# Designing a minibinder against a RusA family endodeoxyribonuclease

The target is a RusA family crossover junction endodeoxyribonuclease from Methylobacterium.

Target sequence: MTLASLIVTLPYPPSANRMWRHVGKKVLRSAEYERWRAACTSIIQAETRGRGFDGPYAMALAIGRPDRRRRDIDNLIKPVGDALVLAGAVADDSDCQHIEAGWASDVVGVRVRLLETTRIQPSTTAARSGCAGDGEAAASASPELAA

Starting design, a 66-residue minibinder: MYRFIVIDPGDKKREVESSDRDAKLREIISKYGYSLSDFKTQKAENYTELKLKDPDDPDSLEIYIR

Backbone model:
Amino acid sequence: MTLASLIVTLPYPPSANRMWRHVGKKVLRSAEYERWRAACTSIIQAETRGRGFDGPYAMALAIGRPDRRRRDIDNLIKPVGDALVLAGAVADDSDCQHIEAGWASDVVGVRVRLLETTRIQPSTTAARSGCAGDGEAAASASPELAA
Amino acid sequence: MYRFIVIDPGDKKREVESSDRDAKLREIISKYGYSLSDFKTQKAENYTELKLKDPDDPDSLEIYIR
Repeated sequence: MTLASLIVTLPYPPSANRMWRHVGKKVLRSAEYERWRAACTSIIQAETRGRGFDGPYAMALAIGRPDRRRRDIDNLIKPVGDALVLAGAVADDSDCQHIEAGWASDVVGVRVRLLETTRIQPSTTAARSGCAGDGEAAASASPELAA
Repeated sequence: MYRFIVIDPGDKKREVESSDRDAKLREIISKYGYSLSDFKTQKAENYTELKLKDPDDPDSLEIYIR
């Protein structure tokens, strides 16, 4: 049985430069990042109760600022996505079709909203000339997918 | 009924339940020699987070209460 939607708030992740440590030539997750991931899996699994998204999904983040320091919002996207995969809330983060993120004054931590969606298809040469397929229309609706 | 996600030093995660939030919380932290005043709390939508105010090591006791 799959989910059609999910809302869960996660603790704010460690800063990007505190997620990793170097041991010789190896790059490993820091203890701080590992503990954050462990907390997230329990929090997510309490909401999903063993269910998840089996296919394409969209993700929206509403993020509470933890302090007044300047912070790069995009640094939160990857760790949150990885936590969702680790907890089994999504099957594969490559199934994510749309990402949006914004600072929010009424949120403590990171409020994650997932919604079932359809897979965005590659553009075709004919679709560029006028009658766009489902994939081009969906891609044009989200400038965050321009990468 | 309250559920506690306890992240012990050394990456051990455990979960416990209790109907008495404050008594169980004091029991958990006292095993590590702490009192409630050692923790800062942050209430989120679906959990309350407790972290040490001044941890000696980033690998320190953290608690999430649901």

Every structure and every outcome described here is computed by a model; none has been measured in an experiment.

## Isoleucine in place of Lys13

Q: Lys13 sits on the binder's second strand. What happens when isoleucine, an uncharged and greasy side chain, takes its place?

A: This edit is predicted to impair binding, so the starting design remains the parent sequence. Lys13 lies against the target's Ala38, and its side chain hydrogen-bonds to the backbone of Ala38 and to Ser42. With isoleucine, the model no longer settles on a dependable placement, so new contacts can't be read. A likely reason is that isoleucine's side chain cannot form hydrogen bonds, leaving both of those polar partners unanswered.

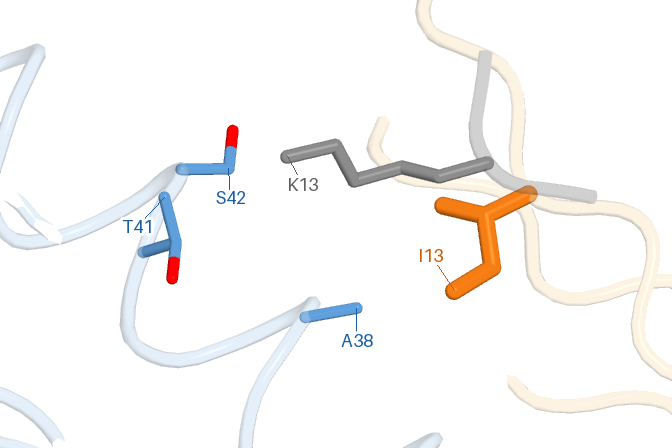
Isoleucine in place of Lys13, with the old side chain in gray, the new one in orange and the target's Ala38, Thr41 and Ser42 in blue. The close-ups each come from a single predicted structure, whose polar contacts are dashed; some don't hold up in repeat predictions, and the text doesn't count them.

## Methionine in place of Ile29, aspartate in place of Glu45

Q: One edit falls on the binder's helix, where Ile29 has no lasting contact with the target. The other shortens an acidic side chain in the loop between strands three and four. How does the pair fare?

A: The pair outperforms the parent sequence in silico, and both edits are carried forward. Met29 stays away from the target, just as Ile29 did. Asp45 keeps what Glu45 had, a hydrogen bond to the target's Thr9 and a salt bridge with its Arg111, and also rests against Thr9. The shorter acid may simply fit closer to Thr9, but the two edits came together, so neither can claim the gain.

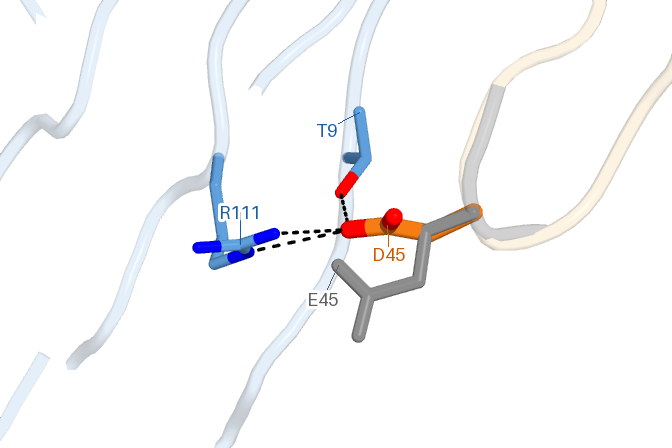
Aspartate in place of Glu45, beside the target's Thr9 and Arg111.

## Asparagine in place of Pro55

Q: Pro55 is in the loop leading to the fifth strand and does not touch the target. Does a small polar residue change anything there?

A: The edit is predicted to be tolerated, with binding about level with the parent sequence, and it is not adopted. Asn55 makes no contact of its own. Nearby in the same loop, Pro58 now rests on the target's Glu32 and Asp59 forms a salt bridge with Arg35. Those additions bring no clear predicted gain, and the contacts don't show why.

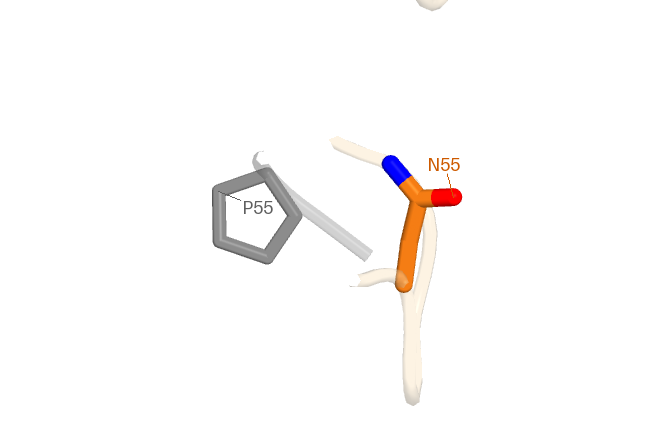
Asparagine in place of Pro55, with the old binder laid onto the new pose; no target residue is close enough to be drawn.

## Leucine in place of Pro55

Q: The same loop position can also be given a larger, greasy side chain. What does leucine do in place of Pro55?

A: Here the modelled interaction gets weaker, and the parent sequence keeps its proline. Neither Pro55 nor Leu55 has a lasting contact with the target, so the interface does not explain the drop. Compared with asparagine at the same site, the result suggests that a position away from the target can still be sensitive to what is placed there.

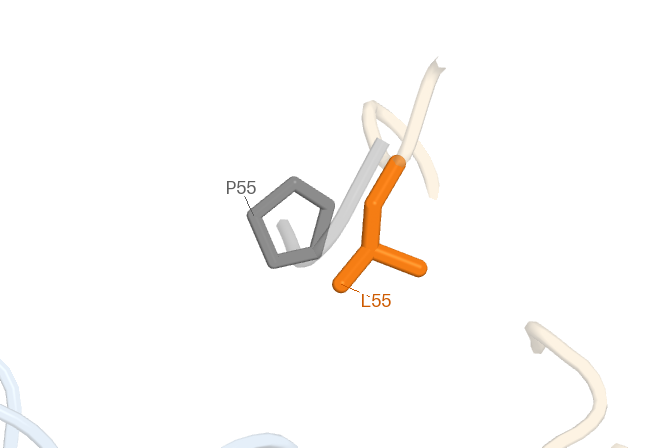
Leucine in place of Pro55, with the old binder laid onto the new pose; no target residue is close enough to be drawn.

## Phenylalanine in place of Val16, glutamine in place of Glu49, lysine in place of Asp56, glutamine in place of Arg66

Q: Four edits arrive at once. Val16 on strand two and Asp56 in the loop before strand five are clear of the target, Glu49 on strand four only grazes Pro11, and Arg66 at the end of strand five lies against Ala46. What is their joint effect?

A: Together they are predicted to boost binding, and all four join the parent sequence. Phe16 and Lys56 still do not touch the target, and Gln49 grazes Pro11 as Glu49 did. Gln66 trades the arginine's contact for light touches on the target's Ser42, Ile43 and Ala46, while the binder's Tyr64 now also rests on Ile43. That extra aromatic contact may help, but nothing here separates one edit's share from another's.

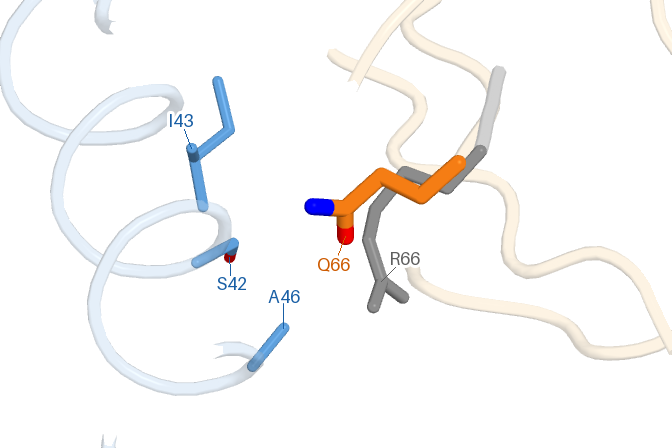
Glutamine in place of Arg66, near the target's Ser42, Ile43 and Ala46.

## Serine in place of Asp57

Q: Asp57 is another loop residue without a lasting target contact. What follows when its negative charge is removed and a small serine put there?

A: This single edit is predicted to be advantageous, and Ser57 becomes part of the parent sequence. Since nothing else changed, the gain belongs to this edit. Its cause is not visible at the interface, though: neither aspartate nor serine reaches the target, and the contacts offer no explanation.

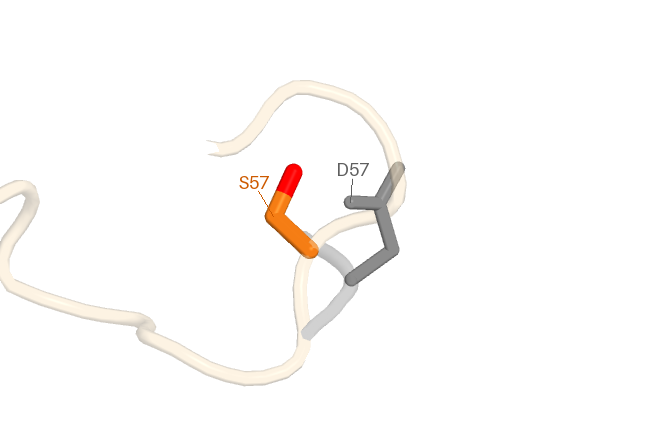
Serine in place of Asp57; no target residue is close enough to be drawn.

## Valine in place of Ile5, arginine in place of Gln49, lysine in place of Glu62, serine in place of Gln66

Q: This design trims Ile5 on strand one, adds a positive charge at Gln49, reverses the charge of Glu62 on strand five, and shortens Gln66. Does the interface accept all that?

A: The set is predicted to be strongly damaging, and none of it is kept. In the parent sequence, Ile5 rests on the target's Ser42 and Ile43, while Glu62 lies against Arg35 and forms a salt bridge with it. Gln49 and Gln66 make only light contacts. The model finds no reliable pose for the variant. Lysine facing the target's Arg35 would set two positive charges against each other, a plausible contributor, though the four edits cannot be told apart.

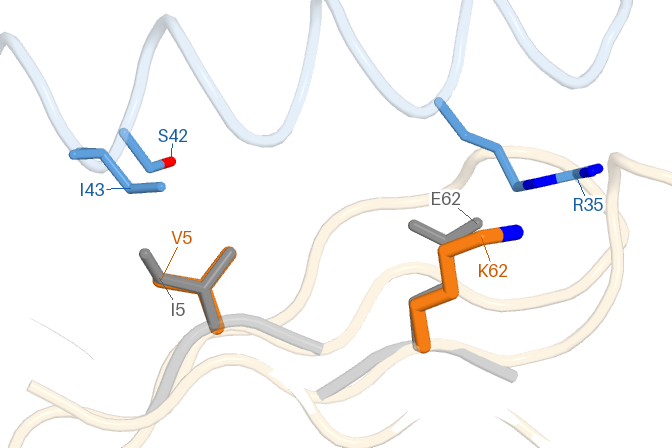
Valine in place of Ile5 and lysine in place of Glu62, laid onto the parent's pose near the target's Arg35, Ser42 and Ile43.

## Glycine in place of Asp11, proline in place of Asp45, methionine in place of Gln49, isoleucine in place of Ser60

Q: Two acidic residues go, Asp11 on strand two and Asp45 in its loop, along with the polar Gln49 and Ser60. What becomes of the contacts they made?

A: The design falls far behind the parent sequence in silico, which stays in place. Asp11 had held the target's Arg35 through contact and a salt bridge; Gly11 does not reach it. Pro45 still rests on Thr9 but loses the hydrogen bond there and the salt bridge with Arg111. Met49 grazes Pro11 as before, and Ile60 gives up a light touch on Arg35. Elsewhere, the binder's Ala44 shifts from Val108 to Thr9, and Tyr47 no longer rests on Thr9. Leaving two target arginines without these acidic partners probably costs something, although the blame is shared among four edits.

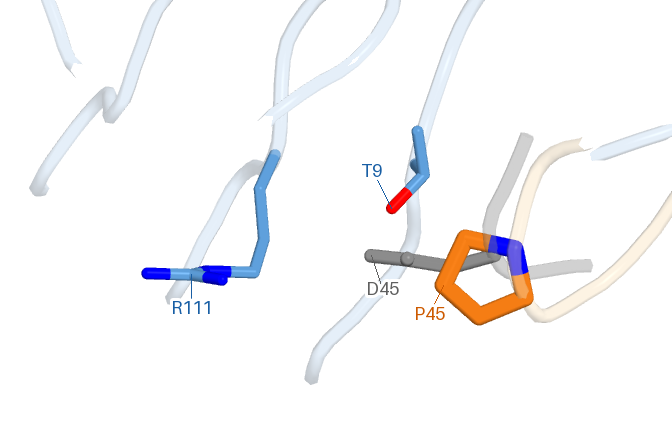
Proline in place of Asp45, beside the target's Thr9 and Arg111.

## Phenylalanine in place of Arg3, tryptophan in place of Asp11, asparagine in place of Asp45, tryptophan in place of Tyr64

Q: Three bulky aromatic residues enter, at positions 3, 11 and 64, and Asp45 loses its charge. Can this surface take the extra bulk?

A: The group is predicted to diminish binding severely, and the parent sequence is unchanged. There, Arg3 lies against the target's Ala46, Asp11 and Asp45 form salt bridges with Arg35 and Arg111, and Tyr64 rests on Pro11, Ala39 and Ile43. No trustworthy placement emerges for the new side chains. Losing both negative charges may be part of the problem, but the larger aromatics arrived with them.

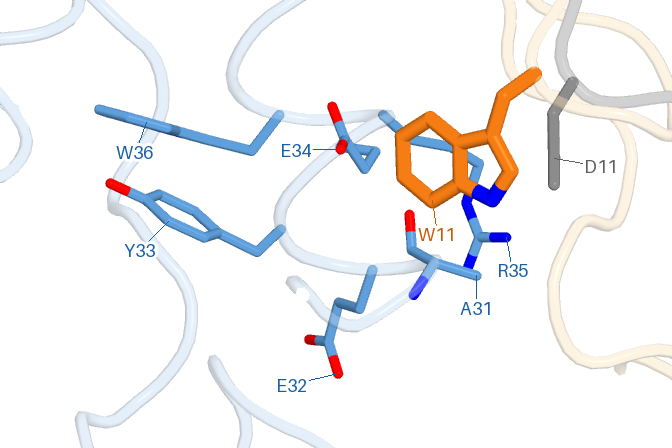
Tryptophan in place of Asp11, laid onto the parent's pose near target residues including Glu32, Arg35 and Trp36.

## Glutamine in place of Met1, tyrosine in place of Arg14, isoleucine in place of Thr41, tyrosine in place of Leu50

Q: These edits sit at the binder's start and on strands two, three and four, all at positions without lasting target contacts. Can such a set matter?

A: It can: the modelled interaction gets stronger, and all four edits are carried forward. None of the new residues reaches the target, so the contacts do not account for the gain. Nor can it be assigned to any one of them.

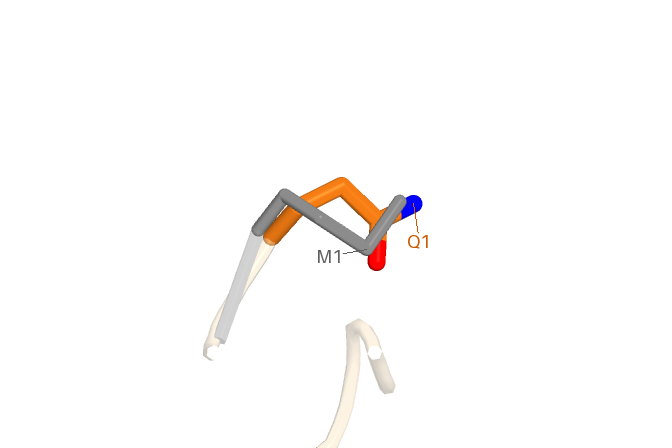
Glutamine in place of Met1; no target residue is close enough to be drawn.

## Histidine in place of Arg3, arginine in place of Lys13, methionine in place of Gln42, asparagine in place of Asp45

Q: Arginine for Lys13 keeps the positive charge, while asparagine for Asp45 removes a negative one. With Arg3 and Gln42 changed too, how does the design compare?

A: It underperforms badly in silico, and the parent sequence stands. Arg13 does much of what Lys13 did, hydrogen-bonding to Ala38's backbone and to Ser42, and it also reaches the target's Thr41. Met42 still rests on Val108. His3 loses only a faint touch on Ala46. The larger change is at Asn45, which merely skims Thr9 and Arg111 where Asp45 had a hydrogen bond and a salt bridge; Ala44 also leaves Val108. An uncharged asparagine cannot pair with Arg111 as an acid does, which may weigh heavily here, though it isn't tested alone.

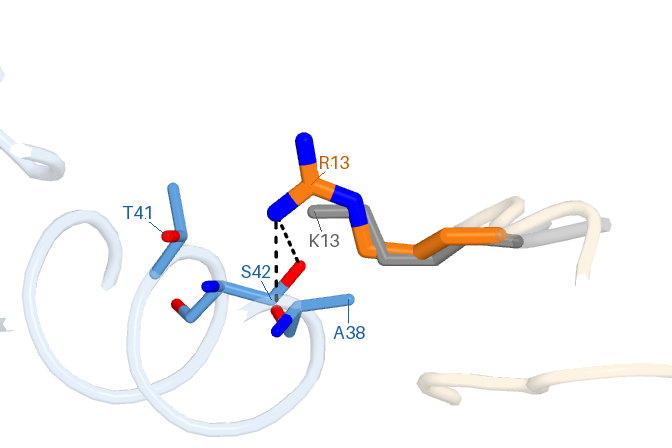
Arginine in place of Lys13, near the target's Ala38, Thr41 and Ser42.

## Alanine in place of Lys43, aspartate in place of Ser60

Q: Lys43 on strand three grazes the target's Val108, and Ser60 lies against Arg35. What if the first is cut back to alanine and the second becomes acidic?

A: The pair is predicted to impair binding, so neither edit is kept. Ala43 grazes Val108 much as lysine did. Around Arg35 the picture shifts: the backbones of Ile7, Asp8, Asp59 and Asp60 now hydrogen-bond to it, while Glu62 no longer rests against it. Those added hydrogen bonds look favorable, so the contacts don't explain the poorer result.

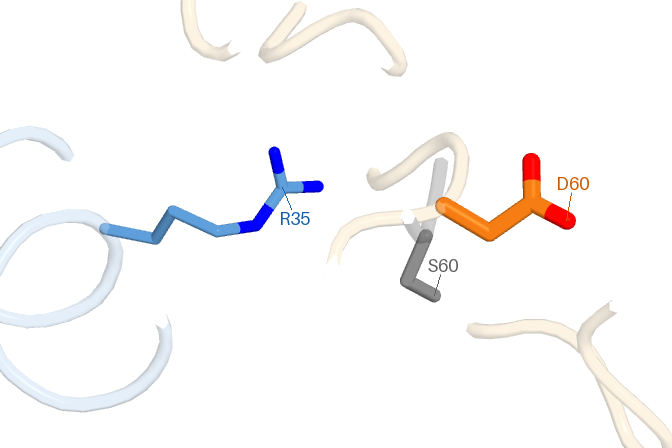
Aspartate in place of Ser60, beside the target's Arg35.

## Serine in place of Asp45, glutamate in place of Asn46, phenylalanine in place of Tyr47, valine in place of Tyr64

Q: Three neighboring residues change together, and Tyr64 on strand five loses its ring. How much do the loop and the two tyrosines matter?

A: Binding is predicted to drop sharply, and the parent sequence is retained. In it, Asp45 pairs with the target's Arg111 and hydrogen-bonds to Thr9, and Asn46 hydrogen-bonds to Thr9's backbone. Tyr47 rests on Thr9, Leu10, Pro11 and Ile43 and hydrogen-bonds to Leu10's backbone; Tyr64 covers Pro11, Ala39 and Ile43. The variant has no pose worth interpreting. Phenylalanine lacks tyrosine's hydroxyl and valine lacks its ring, so both could cost contacts, but the separate effects are unknown.

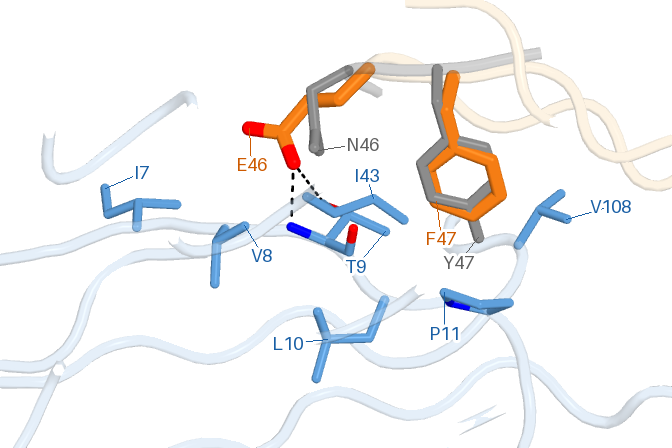
Phenylalanine in place of Tyr47 and glutamate in place of Asn46, near target residues including Thr9, Leu10, Pro11 and Ile43.

## Glutamate in place of Arg3, phenylalanine in place of Glu15, arginine in place of Tyr47, aspartate in place of Pro58

Q: This design reverses the charge at Arg3, swaps the acidic Glu15 for an aromatic, and puts a charged residue at both Tyr47 and Pro58. What does the model make of it?

A: It rates the set as strongly damaging, and no edit is adopted. Glu15 hydrogen-bonds to the target's Ser42 in the parent sequence, and Tyr47 covers a largely greasy patch around Leu10, Pro11 and Ile43. Arg3 and Pro58 contribute only slight touches. The variant cannot be placed with assurance. A charged arginine is probably a poor substitute for tyrosine on that patch, though three other edits came with it.

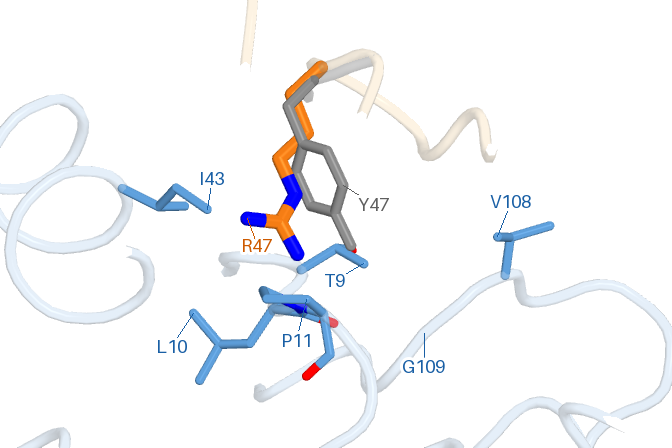
Arginine in place of Tyr47, laid onto the parent's pose near target residues including Thr9, Leu10, Pro11 and Ile43.

## Aspartate in place of Glu15, proline in place of Asp45

Q: Glu15 is shortened but stays acidic, and Asp45 again gives way to proline, this time with only one companion edit. What does the smaller set show?

A: The modelled interaction becomes much weaker, and the parent sequence holds. Asp15 keeps the hydrogen bond to the target's Ser42. Pro45 still rests on Thr9, but its hydrogen bond and the salt bridge with Arg111 are gone, and Ala44 loses Val108. The missing charge opposite Arg111 is the likelier cause, since Asp15 preserves its contact, but the pair doesn't prove it.

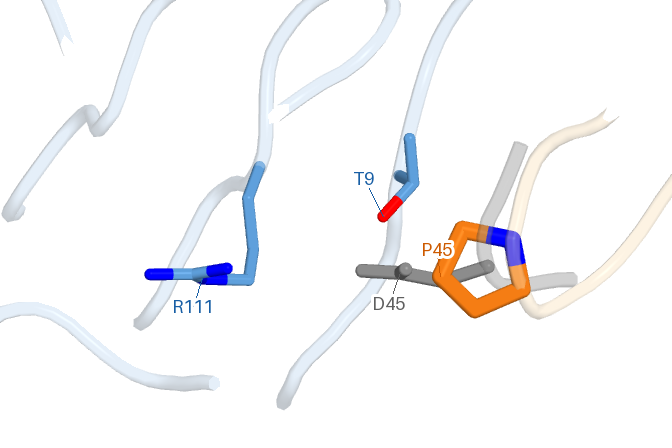
Proline in place of Asp45, beside the target's Thr9 and Arg111.

## Leucine in place of Ile5, aspartate in place of Glu15, arginine in place of Asn46, asparagine in place of Asp59

Q: Two conservative swaps, at Ile5 and Glu15, join a new positive charge at Asn46 and a lost negative one at Asp59. Where does that leave the interface?

A: Far worse off in silico, so all four edits are dropped. Leu5 keeps Ser42 but exchanges Ile43 for Ala39, and Asp15 now only skims Ser42. Arg46 gains a salt bridge with the target's Glu47 but gives up Asn46's contacts with Thr9. The binder's Tyr47 adds a hydrogen bond to Thr9's backbone yet no longer rests on Leu10 or Pro11, and Ala44 loses Val108. Position 59 touches nothing before or after. The new charge pair may not repay the greasy contact lost around Tyr47, though no single edit can be blamed.

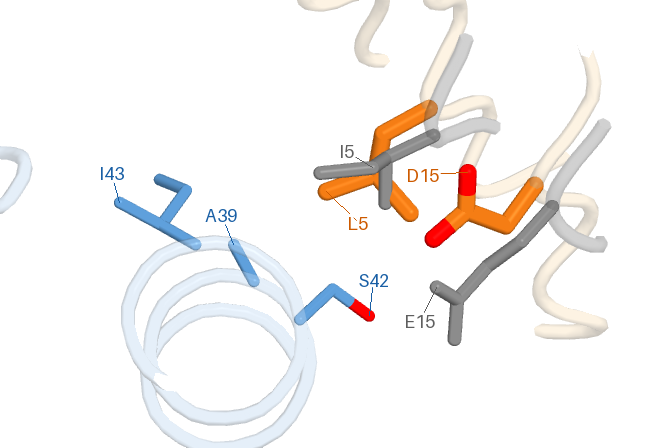
Leucine in place of Ile5 and aspartate in place of Glu15, near the target's Ala39, Ser42 and Ile43.

## Isoleucine in place of Tyr64

Q: Tyr64 changes alone here, to a greasy residue without a ring. Is greasiness enough at this spot on strand five?

A: On its own, this edit is predicted to impair binding severely, and Tyr64 stays. Ile64 still rests on the target's Ala39 and Ile43 but loses Pro11, and the binder's Glu62 no longer lies against Arg35. The smaller side chain, lacking an aromatic ring, probably covers less of the patch.

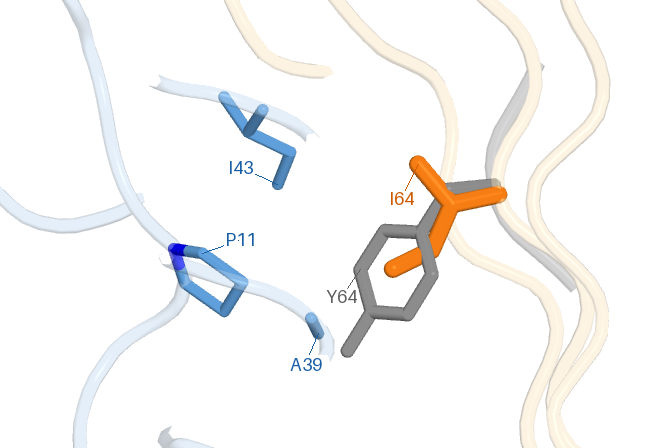
Isoleucine in place of Tyr64, near the target's Pro11, Ala39 and Ile43.

## Lysine in place of Glu15, aspartate in place of Lys43, tyrosine in place of Pro58, phenylalanine in place of Tyr64

Q: Phenylalanine keeps the ring at position 64 and drops only the hydroxyl. Alongside it, charges flip at positions 15 and 43, and Pro58 becomes tyrosine. How does this design do?

A: It falls well short of the parent sequence in silico and is set aside. Phe64 retains contact with Pro11, Ala39 and Ile43, so the ring does keep that coverage. Lys15, however, only skims the target's Ser42 and Gln45 where Glu15 had a hydrogen bond. Asp43 grazes Val108 as before, Tyr58 loses a light touch on Arg35, and Glu62 moves off Arg35. The lost hydrogen bond at position 15 may contribute, but the role of tyrosine's hydroxyl remains unresolved.

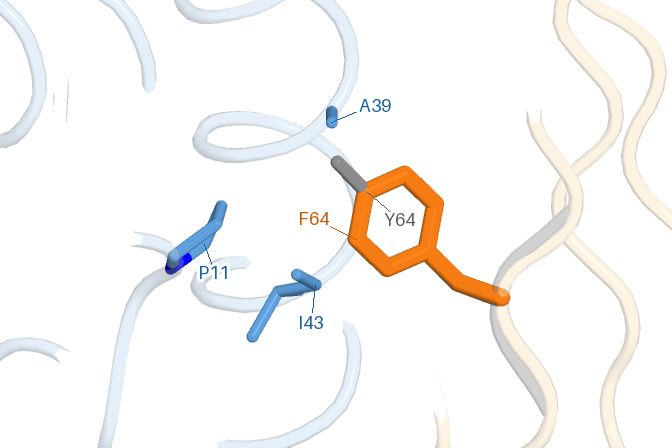
Phenylalanine in place of Tyr64, near the target's Pro11, Ala39 and Ile43.

## Serine in place of Asp11, serine in place of Asn46, glutamate in place of Tyr64, methionine in place of Gln66

Q: Asp11 and Asn46 both shrink to serine, Tyr64 becomes negatively charged, and Gln66 turns greasy. What is the combined effect?

A: The combination is predicted to be severely damaging, and the parent sequence stays as it is. Before the edits, Asp11 forms a salt bridge with the target's Arg35, Asn46 hydrogen-bonds to Thr9's backbone, and Tyr64 covers Pro11, Ala39 and Ile43; Gln66 has only light touches. Afterward, no placement can be relied on. A charged glutamate is a doubtful match for that mostly greasy patch, but the edits cannot be separated.

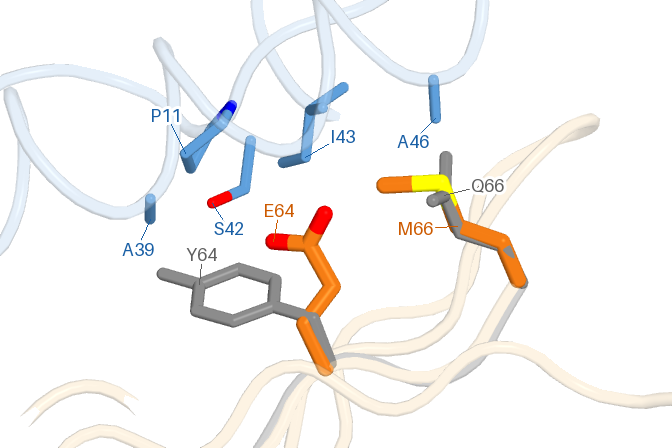
Glutamate in place of Tyr64 and methionine in place of Gln66, laid onto the parent's pose near the target's Pro11, Ala39, Ser42, Ile43 and Ala46.

## The overall best design

The best design is the parent sequence as it stood after the edits at Met1, Arg14, Thr41 and Leu50. It also carries Met29, Asp45, Phe16, Gln49, Lys56, Gln66 and Ser57, and it is predicted to bind far better than the starting design.

Final design: QYRFIVIDPGDKKYEFESSDRDAKLREIMSKYGYSLSDFKIQKADNYTQYKLKDPKSPDSLEIYIQ

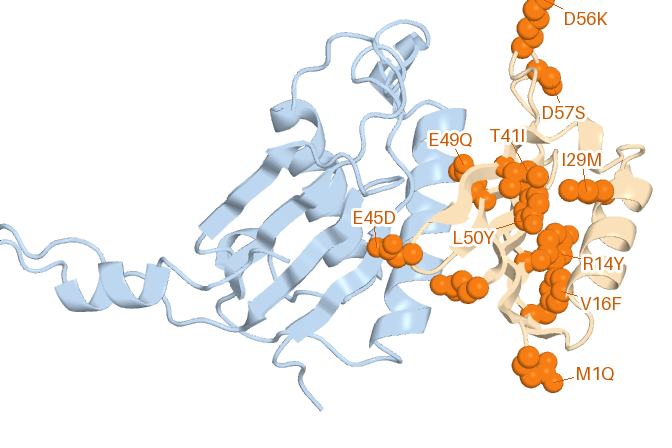
The whole final complex, with the target in pale blue, the binder in pale orange and the side chains that differ from the start as orange spheres.

## What this target wants from a binder

The predictions favor aromatic cover over the target's Pro11 and Ile43. Tyr47 and Tyr64 provide it, and Tyr64 has the clearest support, because isoleucine alone is costly there. Phenylalanine preserves Tyr64's contacts, but its own effect is unknown.

They also favor acids facing the target's arginines. Asp45 pairs with Arg111, and every design that replaces it with proline, asparagine or serine does far worse, always with other edits present. Asp11 pairs with Arg35, with Glu62 close by; losing the acid at either position appears only in poor designs, again in company.

Hydrogen-bonding side chains suit Lys13, Glu15 and Asn46, which reach Ala38, Ser42 and Thr9. Isoleucine alone fails at position 13, while arginine keeps the contacts there without having been tested alone. Smaller greasy contacts fill in around these: Ile5 on Ser42 and Ile43, Ile7 on Arg35 and Ala39, and Ala44 on Val108, where Gln42 also rests.

What the predictions advise against is uncharged residues opposite Arg111, added positive charge near Arg35, and the loss of the ring at position 64. A new contact is no guarantee either, as the salt bridge from Arg46 shows.

Finally, positions away from the target deserve attention. Serine at position 57 helps on its own and leucine at position 55 hurts on its own, and the contacts explain neither.